Stepwise substitutions in a two-helix minibinder against a bacterial lipocalin

Our target was a lipocalin/cytosolic fatty-acid binding domain-containing protein from Bacteria.
Target sequence: MQLFALILLFSSLSCCLSKEYKAVDELIIPQYMGKWYQVYKDKFDNIFQKNGICSTAEYVLGEDNIVKVLNKQITNNQYDSITGIAYYDNDDCCGYLTVELKDQSPAPYWVLELGPIVDDLYDYSIVSDNNAISLFVLARDVDRFYKLYQEQVNKSLKEFGFTKAYNRPEIMNQTNCVINN
Starting minibinder: NEAEEKLSDTFDVYKELVEAVLKDLEEAGGDDEEARREARRILLILYDLFLSKAQRIIEKARQ

Modelled complex:
């Protein structure tokens, strides 16, 4: 009896040092729309994002609850963009979306954490896939993110398990976002 | 050509991630059964992601 109680206590303490890896229970889509600046990225991405800086995403709610996606970045000193859609697949809800970029396979888009509402919009977002391999940390304002949210987001990323060599967060450069002529 | 460069870049990223998974496994002790199981799971996912990206690059190049 006492040994079982001790084992359960250790298991509970270990559980309290991490977050369950799941998407948010509620995502109010109109408050997620608009322009986002990417502040953190993953090591594995599609070819479009590799060597990219100044990555942004713009989401516009279209007909039939399908979100239009426009991703932009600077890659090799050129402005690049890719379009796509995001939607709920089958009976998915909440923060469990699917994104389908042009010429790419559909992929999970799991909103793991949302920032506070500022001017009717979520102020940051932590996004990954269903395996914690990809990472998009999105902010409405880059300076405000680093001033107000960076510490709590870094803590959340560790608790979600972005702590391994294969999935540690990397900074997306959002400075000097112009091409050199 | 552009497709060949994209494939090479995709393979380089895939190789880097595989090496990172193997480093994570080595740091866990290498013979830890749970760490081996996790490494296998992640490596299979990375392989599928690599194949999907490579196939899309090849298909786009044929258009």
């Amino acid at each position: 009896m006492q040994l079982f109680a001790l084992i359960l206590l250790f298991s509970s303490l270990s559980c309290c040092l991490s977050k369950e890896y799941k998407a948010v229970d509620e995502l109010i889509i109109p408050q997620y729309m608009g322009k986002w600046y990417q502040v953190y990225k993953d090591k594995f991405d599609n070819i479009f994002q590799k060597n990219g800086i100044c990555s942004t995403a713009e989401y516009v709610l279209g007909e039939d609850n399908i979100v239009k996606v426009l991703n932009k970045q600077i890659t090799n000193n050129q402005y690049d963009s890719i379009t796509g859609i995001a939607y709920y697949d089958n009976d998915d809800c909440c923060g469990y979306l699917t994104v389908e970029l042009k010429d790419q396979s559909p992929a999970p888009y799991w909103v793991l954490e949302l920032g506070p509402i500022v001017d009717d919009l979520y102020d940051y977002s932590i996004v990954s896939d269903n395996n914690a391999i990809s990472l998009f940390v999105l902010a409405r304002d880059v300076d405000r993110f680093y001033k107000l949210y960076q510490e709590q987001v870094n803590k959340s990323l560790k608790e979600f398990g972005f702590t391994k060599a294969y999935n540690r967060p990397e900074i997306m450069n959002q400075t000097n976002c112009v091409i050199n002529n | 050509n552009e497709a060949e460069e994209k494939l090479s870049d995709t393979f380089d990223v895939y190789k880097e991630l595989v090496e990172a998974v193997l480093k994570d496994l080595e740091e866990a002790g290498g013979d830890d059964e749970e760490a081996r199981r996790e490494a296998r799971r992640i490596l299979l996912i990375l392989y599928d992601l690599f194949l999907s990206k490579a196939q899309r690059i090849i298909e786009k190049a044929r258009q």
Every structure and every binding effect described here was computed; none was measured.

1. The first step made three substitutions, K6→M and L17→K on helix 1 and I42→M on helix 2, and was predicted to bind about as well as the reference, here the starting design, which stayed in place. L17 had rested on the target's K43, F44 and Y166; K17 touched F44 and I133 instead. M42 kept the target's Y166 and added I133, while M6 only grazed I47. Lysine's long carbon chain may explain why position 17 still found greasy partners. Elsewhere, the binder's I45, L49 and R56 each lost a target contact.

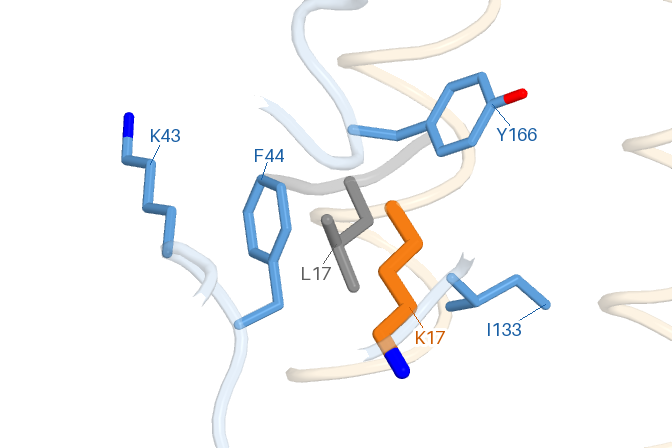
L17→K, with the old side chain in gray, the new one in orange and the target's K43, F44, I133 and Y166 in blue. Only one of the repeated predictions is pictured each time, with dashes for its possible hydrogen bonds; the text goes by what most predictions agree on, which may be fewer bonds.

2. Next came A20→V on helix 1 with F50→N and S52→I on helix 2, a large predicted loss, so the reference stood. A20 had sat against the target's A165 and Y166, S52 had lightly met S105, and F50 had no lasting target contact. With the three changes together, the model no longer placed the binder with confidence. Valine is bulkier than alanine, which may have crowded the spot beside Y166, but the step cannot separate that from the other two changes.

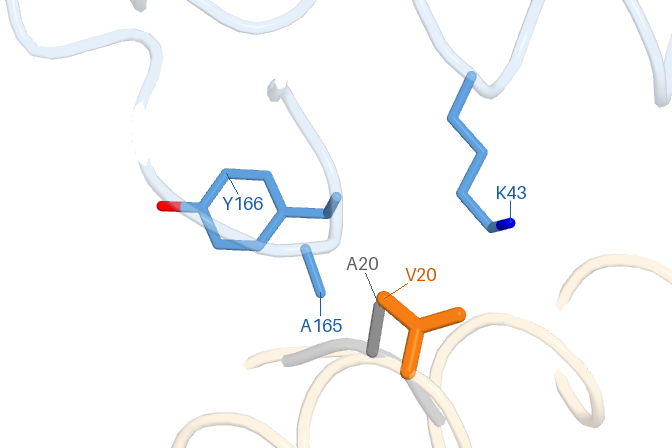
A20→V beside the target's K43, A165 and Y166.

3. V21→W and D24→V on helix 1 were joined by K60→N on helix 2, and the set was expected to hurt binding badly; none was kept. In the reference, V21 lay against the target's Y166, K60 against D103, and D24 touched K164 and A165 while hydrogen-bonding to the backbone of A165. The new complex had no reliable placement. One likely contributor is D24→V, since valine's side chain can neither hydrogen-bond nor offer a charge to K164.

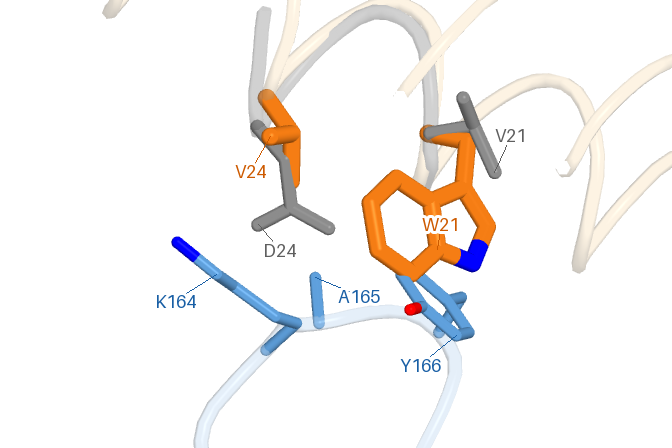
V21→W and D24→V, laid onto the earlier design's pose, near the target's K164, A165 and Y166.

4. This step took D12→E and L17→Y on helix 1 and I45→Q on helix 2, and it brought another large predicted loss, leaving the reference as it was. Y17 held the target's F44 and gained I47, but gave up K43 and Y166. Q45 kept N131 and I133 and even added a hydrogen bond to N131. E12 lost D12's faint touch on K50, and D9 let go of K50 as well. Burying a polar glutamine against I133 may have cost more than its new bond returned, though L17→Y could equally be to blame.

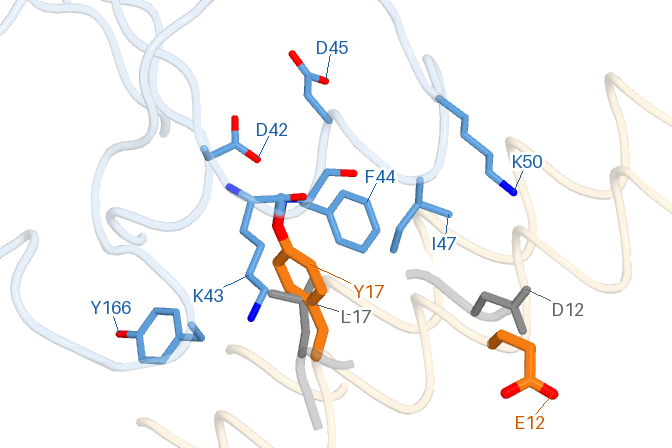
D12→E and L17→Y among the target's D42, K43, F44, D45, I47, K50 and Y166.

5. L17→G on helix 1 was tried with I45→Q and S52→N on helix 2, for a plain predicted loss, and the reference did not move. G17 merely brushed the target's K43 and F44 and no longer reached Y166. Q45 kept I133 but lost N131, and N52 met S105 as lightly as S52 had. Glycine has no side chain to cover a greasy surface, which probably weakened position 17.

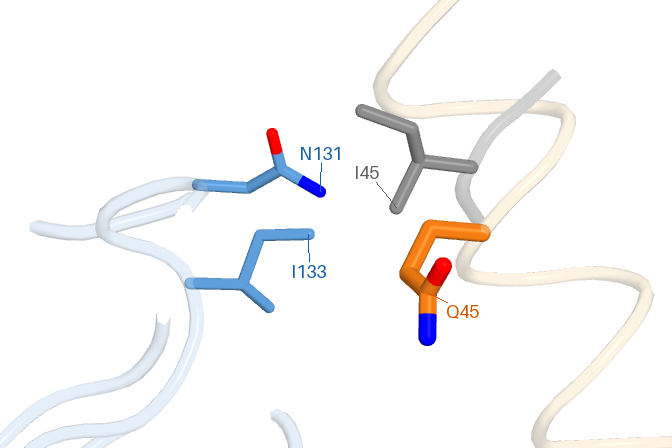
I45→Q facing the target's N131 and I133.

6. D24→Q on helix 1 and E38→R and L49→M on helix 2 were together expected to hurt badly, and all three were dropped. D24 had been bonded to the backbone of the target's A165 and close to K164, E38 had skimmed Y166, and L49 had covered F44. None of these contacts could be confirmed, because the binder's placement became unreliable. Glutamine can still hydrogen-bond but carries no negative charge to set against K164, a plausible part of the loss.

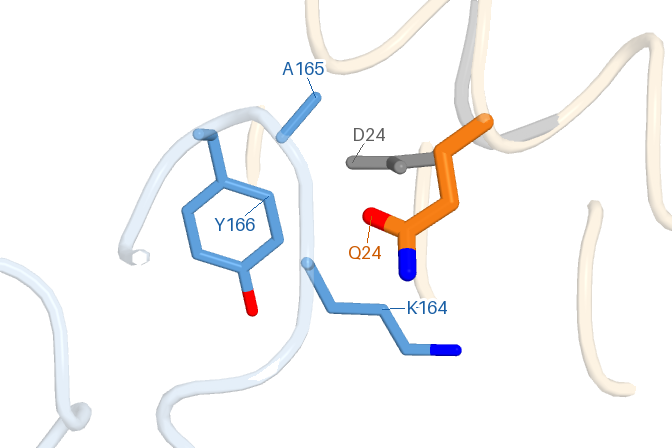
D24→Q, laid onto the earlier design's pose, near the target's K164, A165 and Y166.

7. D31→E, in the loop between the helices, went in with L49→T and K53→R on helix 2, and the result was a predicted gain; all three joined the reference. Residue 31 touched nothing on the target before or after. T49 stayed on the target's F44, where L49 had been, while residue 53 moved from F44 to I47 and F48. Arginine keeps lysine's positive charge and has a broad, flat end group that may suit the aromatic F48. L17 also gained I47, and D24 bonded to the backbone of Y166, so the credit remains shared.

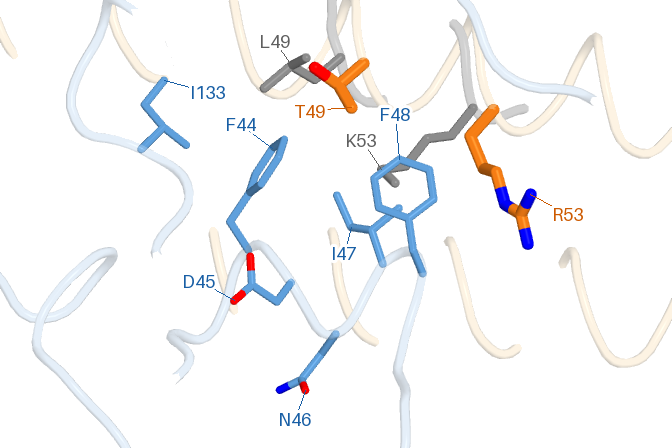
L49→T and K53→R among the target's F44, D45, N46, I47, F48 and I133.

8. With D9→H and K15→Q on helix 1 and K60→A on helix 2, binding was again expected to improve, and the reference took on all three. D9 had formed a salt bridge with the target's K50; H9 still touched K50 and hydrogen-bonded to the backbone of N46. K60 gave up a salt bridge with D103, and A60 made no steady contact. Residue 15 faced no target residue either way. Two charge pairs vanished without a predicted penalty overall, perhaps because salt bridges at an exposed surface often contribute little.

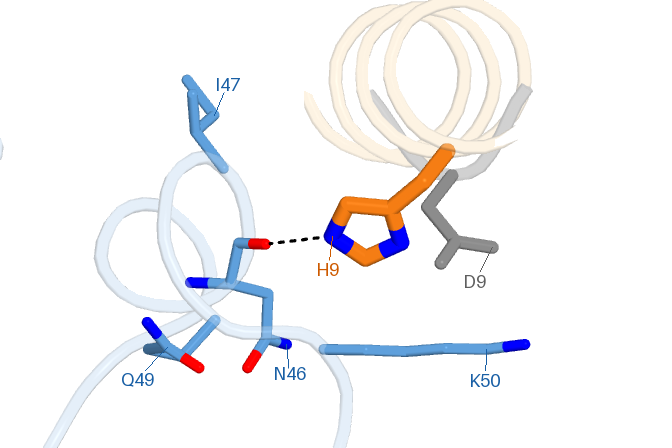
D9→H near the target's N46, I47, Q49 and K50.

9. A20→F on helix 1, with I42→L and R56→N on helix 2, gave a large predicted loss, and the reference was left alone. On paper the contacts looked sound: F20 kept the target's A165 and Y166 and added K43, L42 held I133 and Y166, and N56 stayed by D103 while bonding to S105. The contacts therefore do not explain the drop. The bulk of phenylalanine in alanine's place is one candidate.

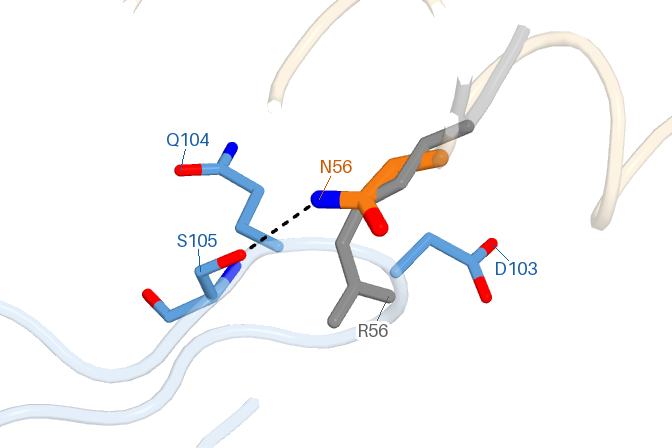
R56→N near the target's D103, Q104 and S105.

10. V21→L on helix 1 and R53→E and R56→P on helix 2 were expected to hurt badly, and the reference kept its own residues. L21 still lay on the target's Y166 and E53 on F48, but P56 lost both D103 and Q104, and the whole binder shifted on the target. Proline fits poorly inside a helix, which may account for part of this.

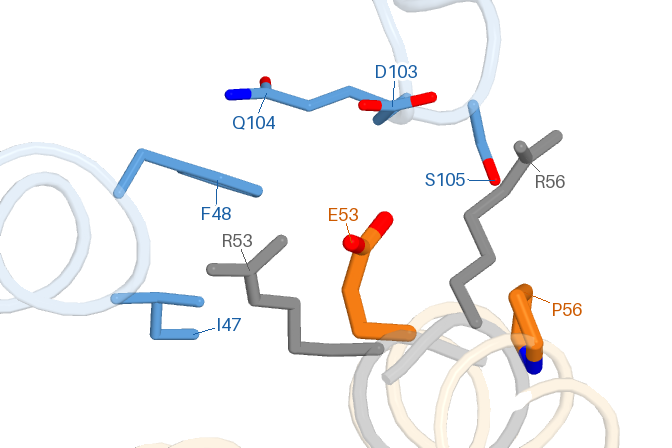
R53→E and R56→P near the target's I47, F48, D103, Q104 and S105.

11. L17→K returned on helix 1, now with E38→P and I42→L on helix 2, and the prediction was a large loss; nothing was adopted. In the reference, L17 covered the target's K43, F44 and I47, E38 hydrogen-bonded to Y166, and I42 sat on I133 and Y166. No trustworthy placement remained. Since L17→K had been level in its earlier company, the helix-breaking tendency of proline at 38 is a reasonable suspect.

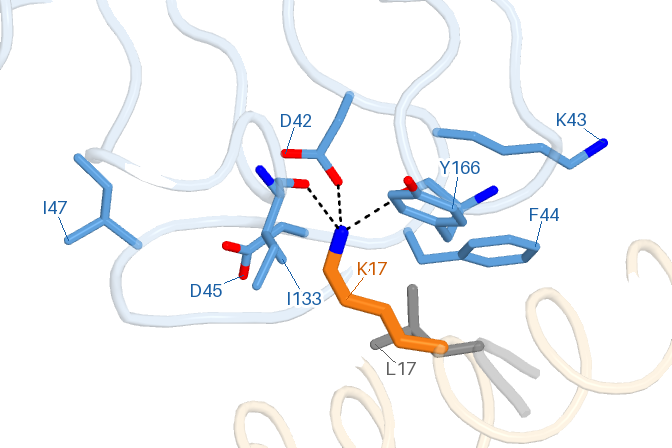
L17→K among the target's D42, K43, F44, D45, I47, I133 and Y166.

12. The next set was V21→F on helix 1 with E38→D and I45→H on helix 2, another large predicted loss that left the reference unchanged. V21 had rested on the target's Y166, E38 had bonded to that same residue, and I45 had filled the space by N131 and I133. The model lost its confident placement. Histidine is more polar than isoleucine and probably a poorer partner for I133, but the three effects cannot be untangled.

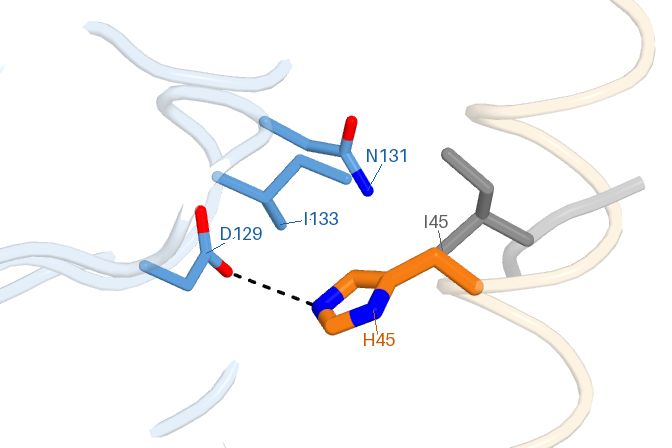
I45→H near the target's D129, N131 and I133.

13. V13→L on helix 1, with I45→F and R56→Q on helix 2, was predicted to cost a great deal of binding, and the reference held. L13 kept the target's N46 and I47. F45 traded N131 for F44 while holding I133, and Q56 swapped its contacts with D103 and Q104 for a hydrogen bond to the backbone of D103. So many contacts survived that they give no clear reason for the size of the loss.

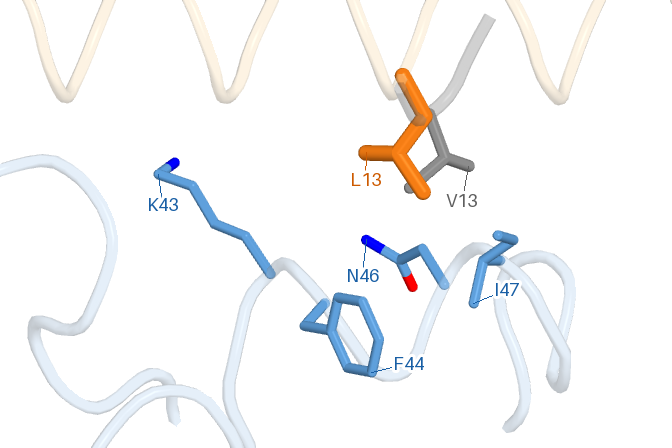
V13→L near the target's K43, F44, N46 and I47.

14. H9→D on helix 1 and R56→Q and A60→K on helix 2 made a plain predicted loss, and the reference kept H9, R56 and A60. D9 regained its salt bridge with the target's K50 but lost the bond to the backbone of N46. Q56 again bonded to the backbone of D103, and K60 found no steady partner. Glutamine's lack of charge beside the acidic D103 may have mattered, though the two reversions could have contributed too.

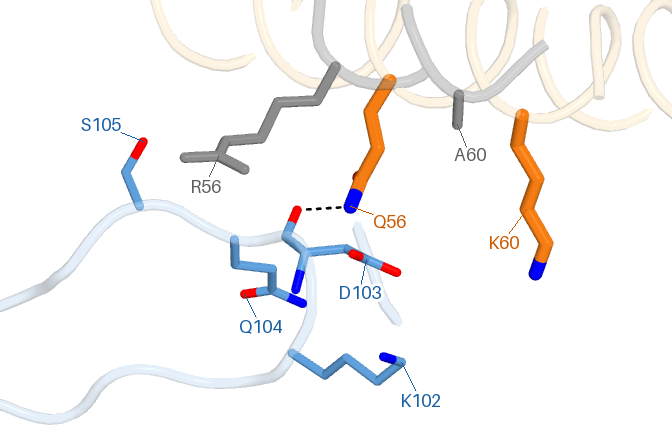
R56→Q and A60→K near the target's K102, D103, Q104 and S105.

15. E19→D on helix 1 and S52→D and R56→N on helix 2 were expected to help, and all three entered the reference. D52 turned a glancing touch on the target's S105 into a hydrogen bond, and N56 bonded to S105 as well, giving up D103 and Q104. A60 now rested on D103, while residue 19 stayed clear of the target. Two polar side chains meeting a polar serine is a sensible match, and may underlie the gain.

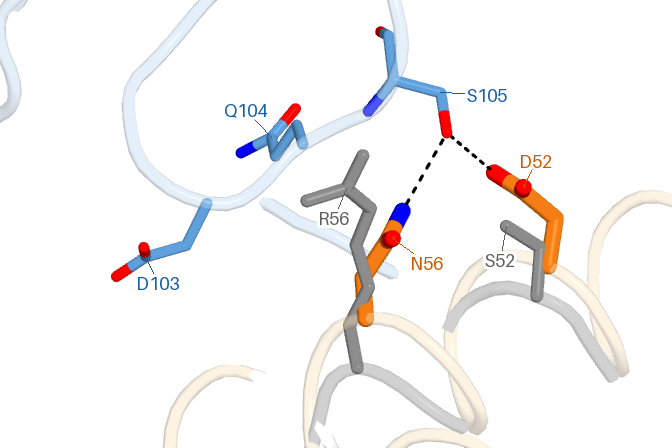
S52→D and R56→N near the target's D103, Q104 and S105.

16. V13→F on helix 1 was combined with E38→N and I45→L on helix 2, a large predicted loss, so the reference stayed as it was. F13 kept the target's N46 and I47 and added K50, N38 skimmed Y166 just as E38 had, and L45 held N131 and I133. The contacts again fail to explain the result.

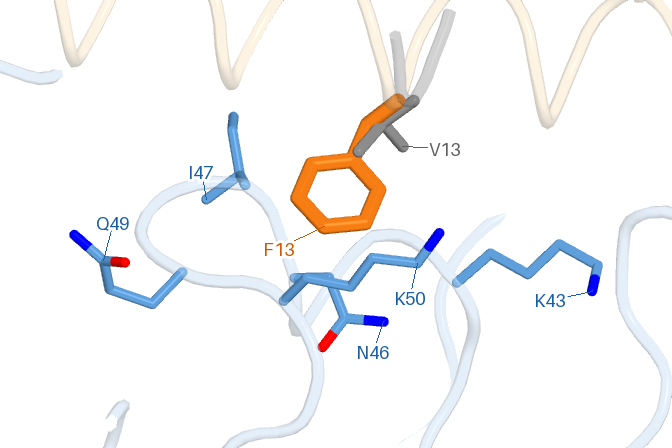
V13→F near the target's K43, N46, I47, Q49 and K50.

The best design overall was therefore the one reached at step 15, with a large predicted gain over the start.
Final minibinder: NEAEEKLSHTFDVYQELVDAVLKDLEEAGGEDEEARREARRILLILYDTFLDRAQNIIEAARQ

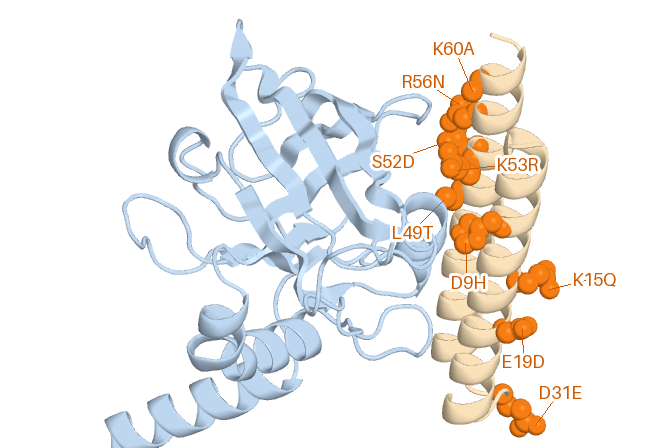
The whole final complex, with the target in pale blue, the binder in pale orange and the side chains that differ from the start as orange spheres.

What, then, do the predictions say this target wants? Along helix 1, they favor a compact, greasy face: V13 on the target's N46 and I47, L17 on K43, F44 and I47, and A20 and V21 against Y166. Every larger residue tried at 13, 20 or 21 came in a losing set, even when contacts survived. At 17, lysine was level once, while tyrosine and glycine appeared only in losses. D24 should stay acidic, near K164 and bonded to the backbone of A165 and Y166; valine and glutamine there both accompanied a lost placement. H9, touching K50 and bonding to the backbone of N46, was favored over aspartate, though never tested alone.

On helix 2, I42 and I45 supply greasy contact around I133, with Y166 and N131 beside them. Glutamine, histidine, phenylalanine and leucine at 45 all arrived in losing sets, so isoleucine is the safer choice. L46 and T49 cover F44, and R53 reaches I47 and F48. R41 bonds to N131, but neither it nor L46 was ever varied. Near S105, small polar residues look best: D52 and N56, whose gain came as a pair with E19→D. N56 had also sat in a losing set, so its own value is uncertain. A lysine at 60 to pair with D103 seems unnecessary.

The predictions advise against added bulk at the tight helix 1 positions, polar replacements at 45, loss of the acid at 24, and proline within helix 2. E38 is best left alone, since every replacement fell in a losing set. Because substitutions always moved in threes, these are leanings to test one at a time, not settled rules.